# Substitutions in a minibinder against ribosomal protein bS16

The target is small ribosomal subunit protein bS16 from Rickettsia felis.

Target sequence: MAVKIRLARGGAKKRPFYRVVVANATAPRDGDFLEKVGTYNPMLASDNSERVVLKKDRIEYWLGTGAKPTERVAKFIEQAGVTLPEKVKKEMEVKAKNRKVRPSKKEAKEA

Starting binder sequence: PPEDLSEAELNDLLAYIDIKEVNEEMREERREIGPSPKAAEYDANFEEIRREYVARFPKYLPQ

Here is the predicted structure of the unmutated complex.
């Protein structure tokens, strides 16, 4: 089973804060992880450099081993200037196309 | 962009939207693992956040 780079929740109830962690896919989301490689604080303004902080070299290492980022994490990685592996980019493109082609199940129910 | 929000209010609304999207991603991941006590706790915490922001931004956040 694969290694993933995903968000783990932290912070206070009303002020969510997230860690970017590398973990085995079988591990509980908020359980043990292999390495913390960043932080994400959505409460900071978009122009604040501390809103998304990534350990770029560590992320590049794990991506090179085949770790798969979740969709939100992959977006952060690209925004930080780190190149995603081609397999990851293609998987994200396929998911985006599939969403645009399929109508939502909720909208289909109104007919 | 919303014209009747201050810069601070807009930032808070955008932060909520980000938190909602992350919560939805985490729920999708939970479907593969199945129900757990932590899933219910996270859902309750998010519902509290949702109520607070919907009350604050009713024009932009449907119930």
């Amino acid at each position: 089973m694969a290694v993933k780079i995903r968000l783990a929740r932290g912070g206070a109830k009303k002020r969510p804060f997230y860690r970017v962690v590398v973990a085995n896919a079988t591990a509980p989301r908020d359980g043990d992880f292999l390495e913390k490689v960043g932080t994400y604080n959505p409460m900071l303004a978009s122009d604040n450099s501390e809103r998304v902080v990534l350990k770029k070299d560590r992320i590049e290492y794990w991506l090179g081993t085949g770790a798969k980022p979740t969709e939100r994490v992959a977006k952060f990685i690209e925004q930080a200037g780190v190149t995603l592996p081609e397999k990851v980019k293609k998987e994200m493109e396929v998911k985006a196309k599939n969403r645009k082609v399929r109508p939502s199940k909720k909208e289909a129910k109104e007919a | 962009p919303p014209e009747d929000l201050s810069e601070a209010e807009l930032n808070d609304l955008l932060a909520y939207i980000d938190i909602k999207e992350v919560n939805e991603e985490m729920r999708e991941e939970r479907r593969e693992i199945g129900p757990s006590p932590k899933a219910a706790e996270y859902d309750a915490n998010f519902e509290e956040i949702r109520r607070e922001y919907v009350a604050r931004f009713p024009k932009y956040l449907p119930q």

All structures described here, and all gains and losses in binding, are computed estimates rather than measurements.

## Mutant 1

The binder receives V to T at position 22, N to H at position 23, R to Y at position 30 and N to D at position 45. Predicted affinity increases. In the first helix, Y30 replaces a positive charge near target R29, packs against target R6, P28 and R29, and hydrogen-bonds to R6. T22 trades packing on target L7 for a hydrogen bond to target R72, while H23 makes no lasting contact. In the second helix, D45 forms a salt bridge with target R9. A better charge match to this basic surface probably contributes, although no substitution is tested alone. This mutant becomes the incumbent, the design on which subsequent mutants are built.

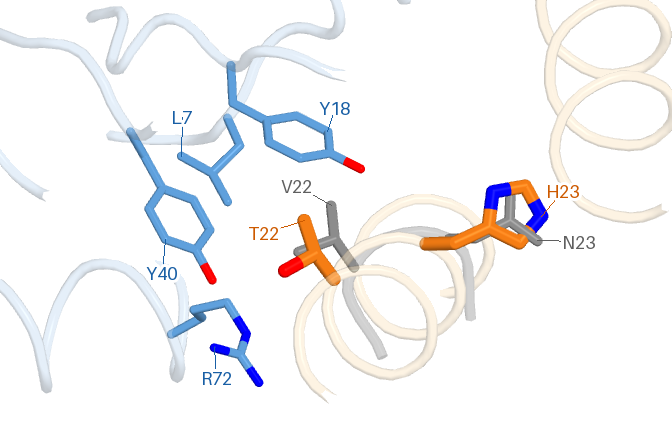
V to T at position 22 and N to H at position 23 with target L7, Y18, Y40 and R72, showing old side chains in gray, new ones in orange and target residues in blue. Throughout, dashed lines are the polar contacts of just the one model drawn; the text counts only contacts that most of the models share.

## Mutant 2

A single substitution, M to L at position 26, is predicted to strengthen binding. The methionine touches target L7, A8, R9 and Y18, whereas leucine keeps only L7 and Y18. The branched, less flexible side chain may fit this hydrophobic patch at a lower entropic cost. L26 is carried forward.

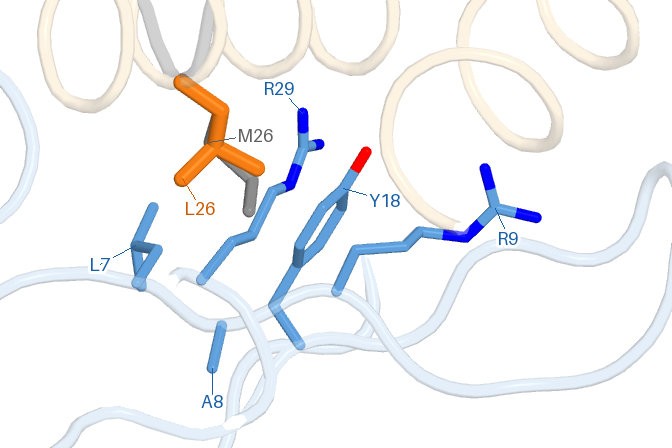
M to L at position 26, with target L7, A8, R9, Y18 and R29.

## Mutant 3

With E to W at position 21, Y to D at position 30 and D to Q at position 45, predicted affinity decreases sharply. W21 replaces a salt bridge to target R72 with packing, and Q45 replaces one to target R9 with a hydrogen bond. Binder D30 pairs with target R29 but gives up the tyrosine's contacts with target R6. The new interactions apparently cannot offset these losses, and the incumbent stands.

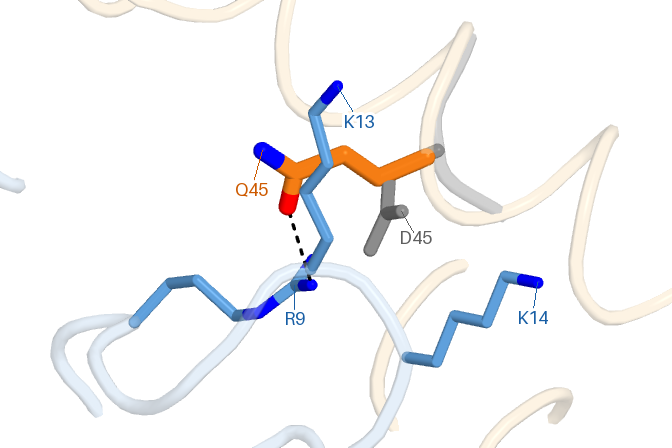
D to Q at position 45, with target R9, K13 and K14.

## Mutant 4

This mutant combines N to M at position 11, E to T at position 25, A to Y at position 39 and E to W at position 48. Binding is predicted to weaken greatly. In the incumbent, E25 hydrogen-bonds to target T70 and the adjoining backbone, and E48 pairs with target K13. Removing both acids may be costly, but the mutant cannot be placed reliably on the target, so its contacts are unknown. It is discarded.

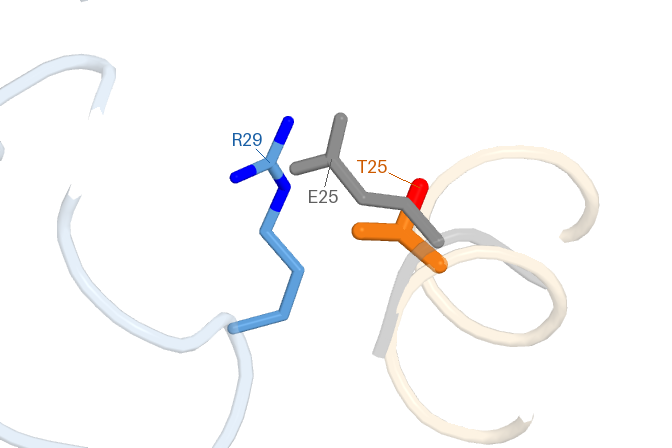
E to T at position 25, with target R29 and the old binder superimposed on the new pose.

## Mutant 5

Y to R at position 30 and Y to D at position 42 together are predicted to weaken binding. R30 loses the tyrosine's hold on target R6 and R29. On the second helix, D42 still touches target R9 but no longer hydrogen-bonds to its backbone or reaches target R29. The salt bridges from binder E29 to target K4 and R6 also disappear. Neither substitution is kept.

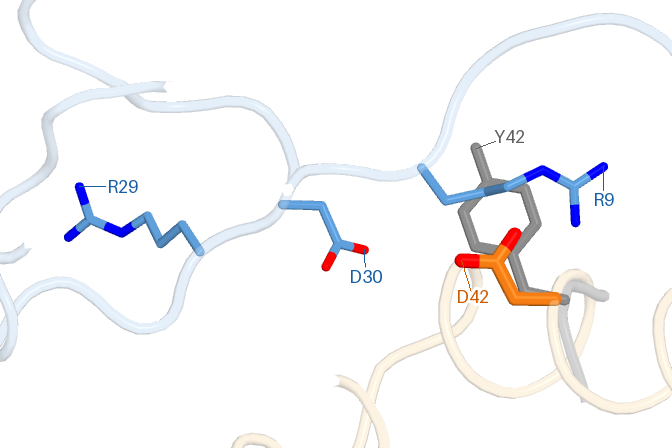
Y to D at position 42, with target R9, R29 and D30.

## Mutant 6

Three residues return to their starting identities: T to V at position 22, L to M at position 26 and Y to R at position 30. Predicted affinity decreases. V22 and M26 pack more widely, but valine cannot make the hydrogen bond to target R72, and R30 finds no stable partner. The result agrees with mutants 1 and 2, and the incumbent is retained.

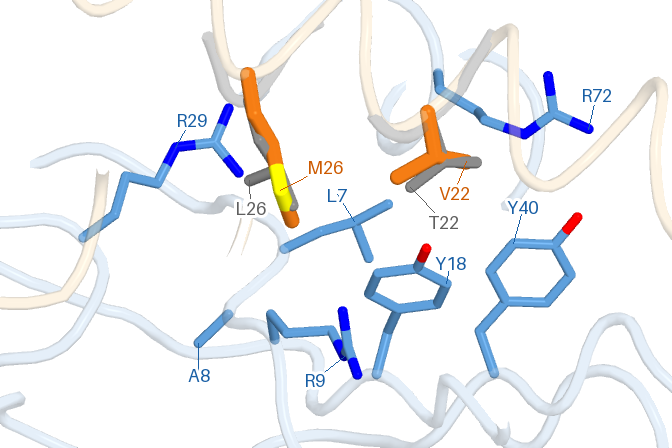
L to M at position 26 and T to V at position 22, with target residues including L7, Y18 and R72.

## Mutant 7

The substitutions are P to E at position 2, D to R at position 18 and L to M at position 26, and predicted affinity decreases. Binder D18 forms salt bridges with target R51 and R72. Arginine gains hydrogen bonds to the target loop at P42, L44 and S46, but places a like charge beside R51. E2 has no consistent contact. The charge reversal is a plausible cause, though M26 is already disfavored on its own. The incumbent is unchanged.

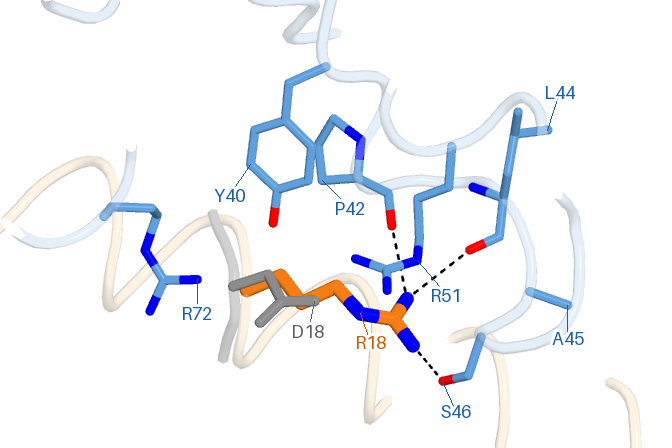
D to R at position 18, with target residues including P42, L44, S46, R51 and R72.

## Mutant 8

Pairing Y to T at position 30 with I to H at position 33 is predicted to weaken binding. Y30 lies against target R6 and R29, and I33 grazes the target loop around P28. Neither replacement keeps a steady contact, and the binder sits differently, suggesting that this end of the first helix helps set its orientation. The mutant is set aside.

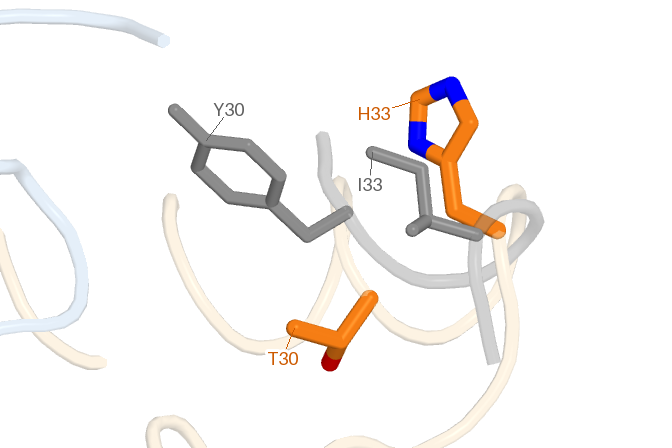
Y to T at position 30 and I to H at position 33, with the old binder superimposed on the new pose.

## Mutant 9

After N to M at position 11, I to E at position 33 and I to L at position 49, predicted affinity increases slightly. E33 packs against target P28 and engages target R29 through both a salt bridge and a backbone hydrogen bond. M11 has no stable contact, and L49 keeps target K14 while losing P16. E33 is the likeliest contributor, but it is not isolated. All three enter the incumbent.

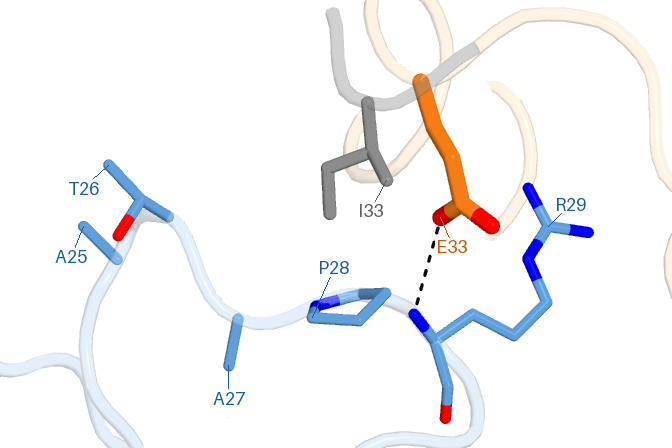
I to E at position 33, with target A25 through R29.

## Mutant 10

L to W at position 49, alone, is predicted to weaken binding substantially. Tryptophan extends the packing from target K14 to P16 and M43, while binder I19 loses target P16 and binder E29 stops packing on target K4 and R6. The bulky ring may shift the helices, although the mixed contact changes do not fully explain so large an effect. L49 stays.

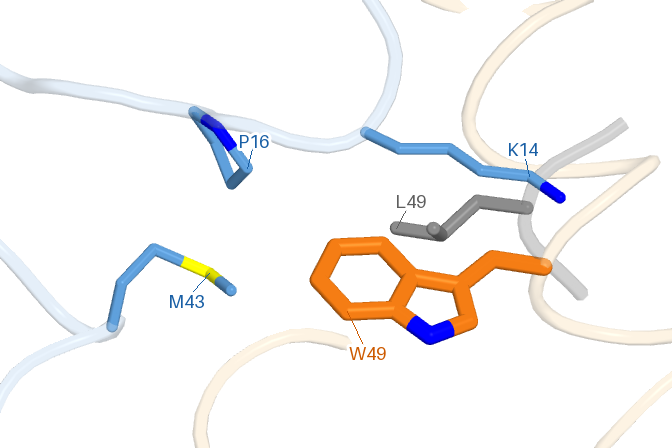
L to W at position 49, with target K14, P16 and M43.

## Mutant 11

This mutant carries Y to R at position 30 and L to A at position 49. Predicted affinity decreases steeply. R30 only brushes target R29, and A49 no longer reaches target K14. Binder E21 also loses its salt bridge to target R72. Removing support from both helices probably loosens the wider interface. The incumbent remains.

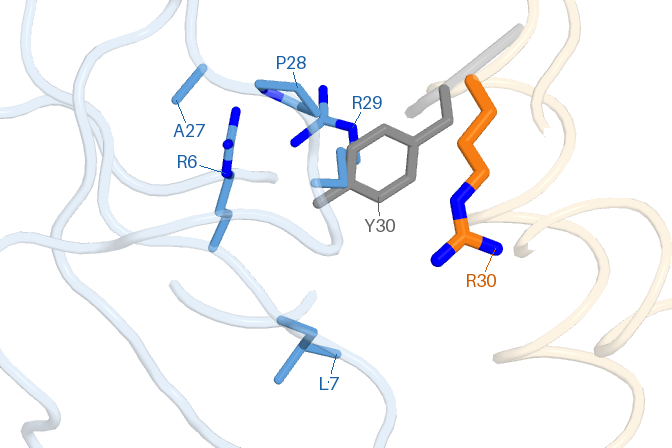
Y to R at position 30, with target R6, L7, A27, P28 and R29.

## Mutant 12

E to D at position 25 and Y to E at position 42 are predicted to strengthen binding slightly. D25 exchanges hydrogen bonds to target T70 and the R72 backbone for a salt bridge with R72, which binder D18 loses. E42 gives up a hydrogen bond to the backbone of target R9 but still packs there and pairs with target R29. Binder K38 and A39 also settle against R29. These trades may explain the small net gain. This mutant becomes the incumbent.

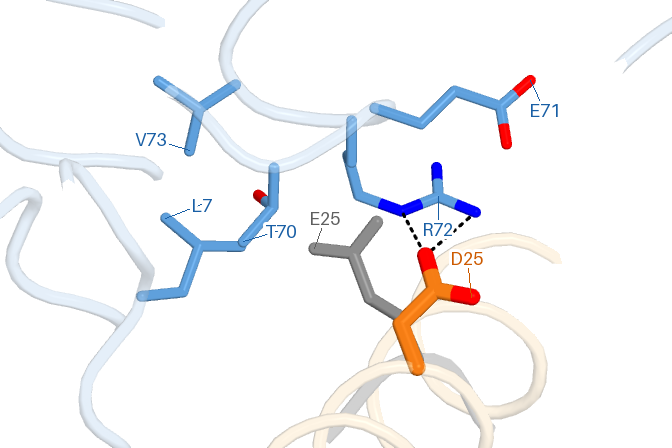
E to D at position 25, with target L7 and T70 through V73.

## Mutant 13

With P to E at position 2 and E to D at position 33, predicted affinity decreases. E2, in the binder's N-terminal loop, now hydrogen-bonds to the target's C-terminal backbone but lies near the like charge of target E110. The shorter D33 keeps its polar contacts with target R29 yet stops packing against it, and binder T22 disengages from target R72. Contacts with the tail seem a poor exchange for those at the main site. Both substitutions are dropped.

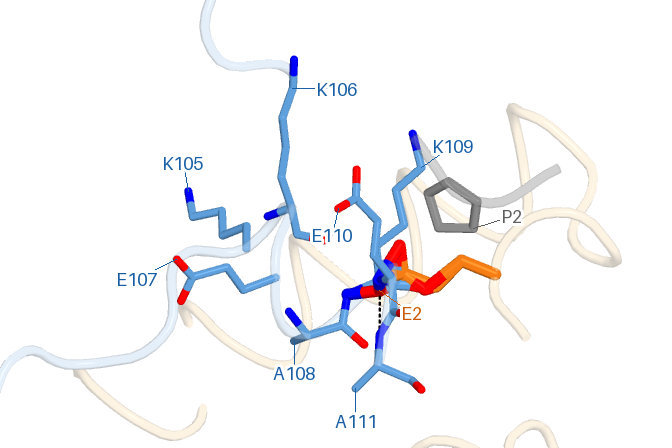
P to E at position 2, with target K105 through A111.

## Mutant 14

The binder receives Y to W at position 30, E to Q at position 33 and K to W at position 38. Binding is predicted to weaken markedly. All three incumbent residues pack around target R29. Two bulky rings and a lost negative charge could disrupt that arrangement, but no reliable bound structure is available to confirm this. The incumbent is kept.

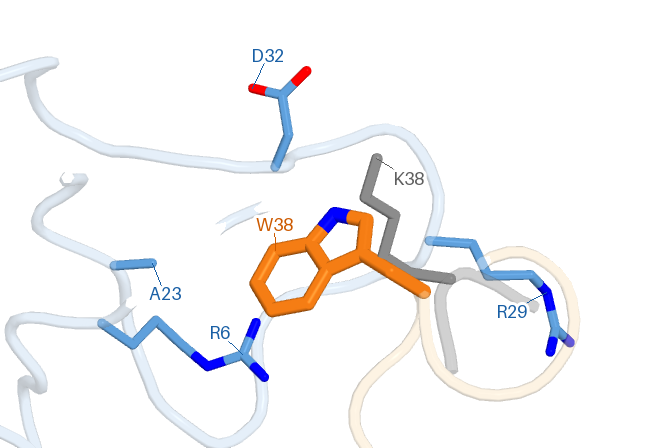
K to W at position 38, with target R6, A23, R29 and D32 and the old binder superimposed on the new pose.

## Final design and target preferences

Mutant 12 is the best design overall, with predicted binding far stronger than the starting binder's and an interface modelled with moderate confidence.

Final sequence: PPEDLSEAELMDLLAYIDIKETHEDLREEYREEGPSPKAAEEDADFEELRREYVARFPKYLPQ

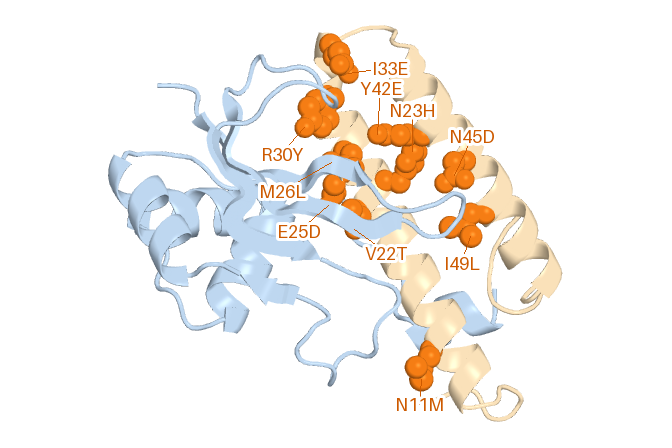
The final complex, with the target in pale blue, the binder in pale orange and side chains that differ from the start as orange spheres.

The predictions favor an acidic binding face around a small hydrophobic center. On the first helix, D18 pairs with target R51, E21 and D25 with target R72, E29 with target K4 and R6, and E33 with target R29. On the second, E42, D45, E48 and E52 meet target R29, R9, K13 and K14, respectively.

Among uncharged residues, the predictions favor leucine at binder position 26 against target L7 and Y18, with A15 and I19 covering target M43, P16 and P42. They also favor a small hydrogen-bonding threonine at position 22, a medium aliphatic residue at position 49 and tyrosine at position 30. Every mutant that replaces this tyrosine loses predicted affinity, though always alongside other substitutions.

The predictions disfavor arginine at binder positions 18 and 30, removal of salt-bridging acids, and tryptophan at position 49. Only the comparisons of leucine with methionine at 26 and with tryptophan at 49 rest on single substitutions, and in both the side chain that touches more of the target is predicted to bind less well.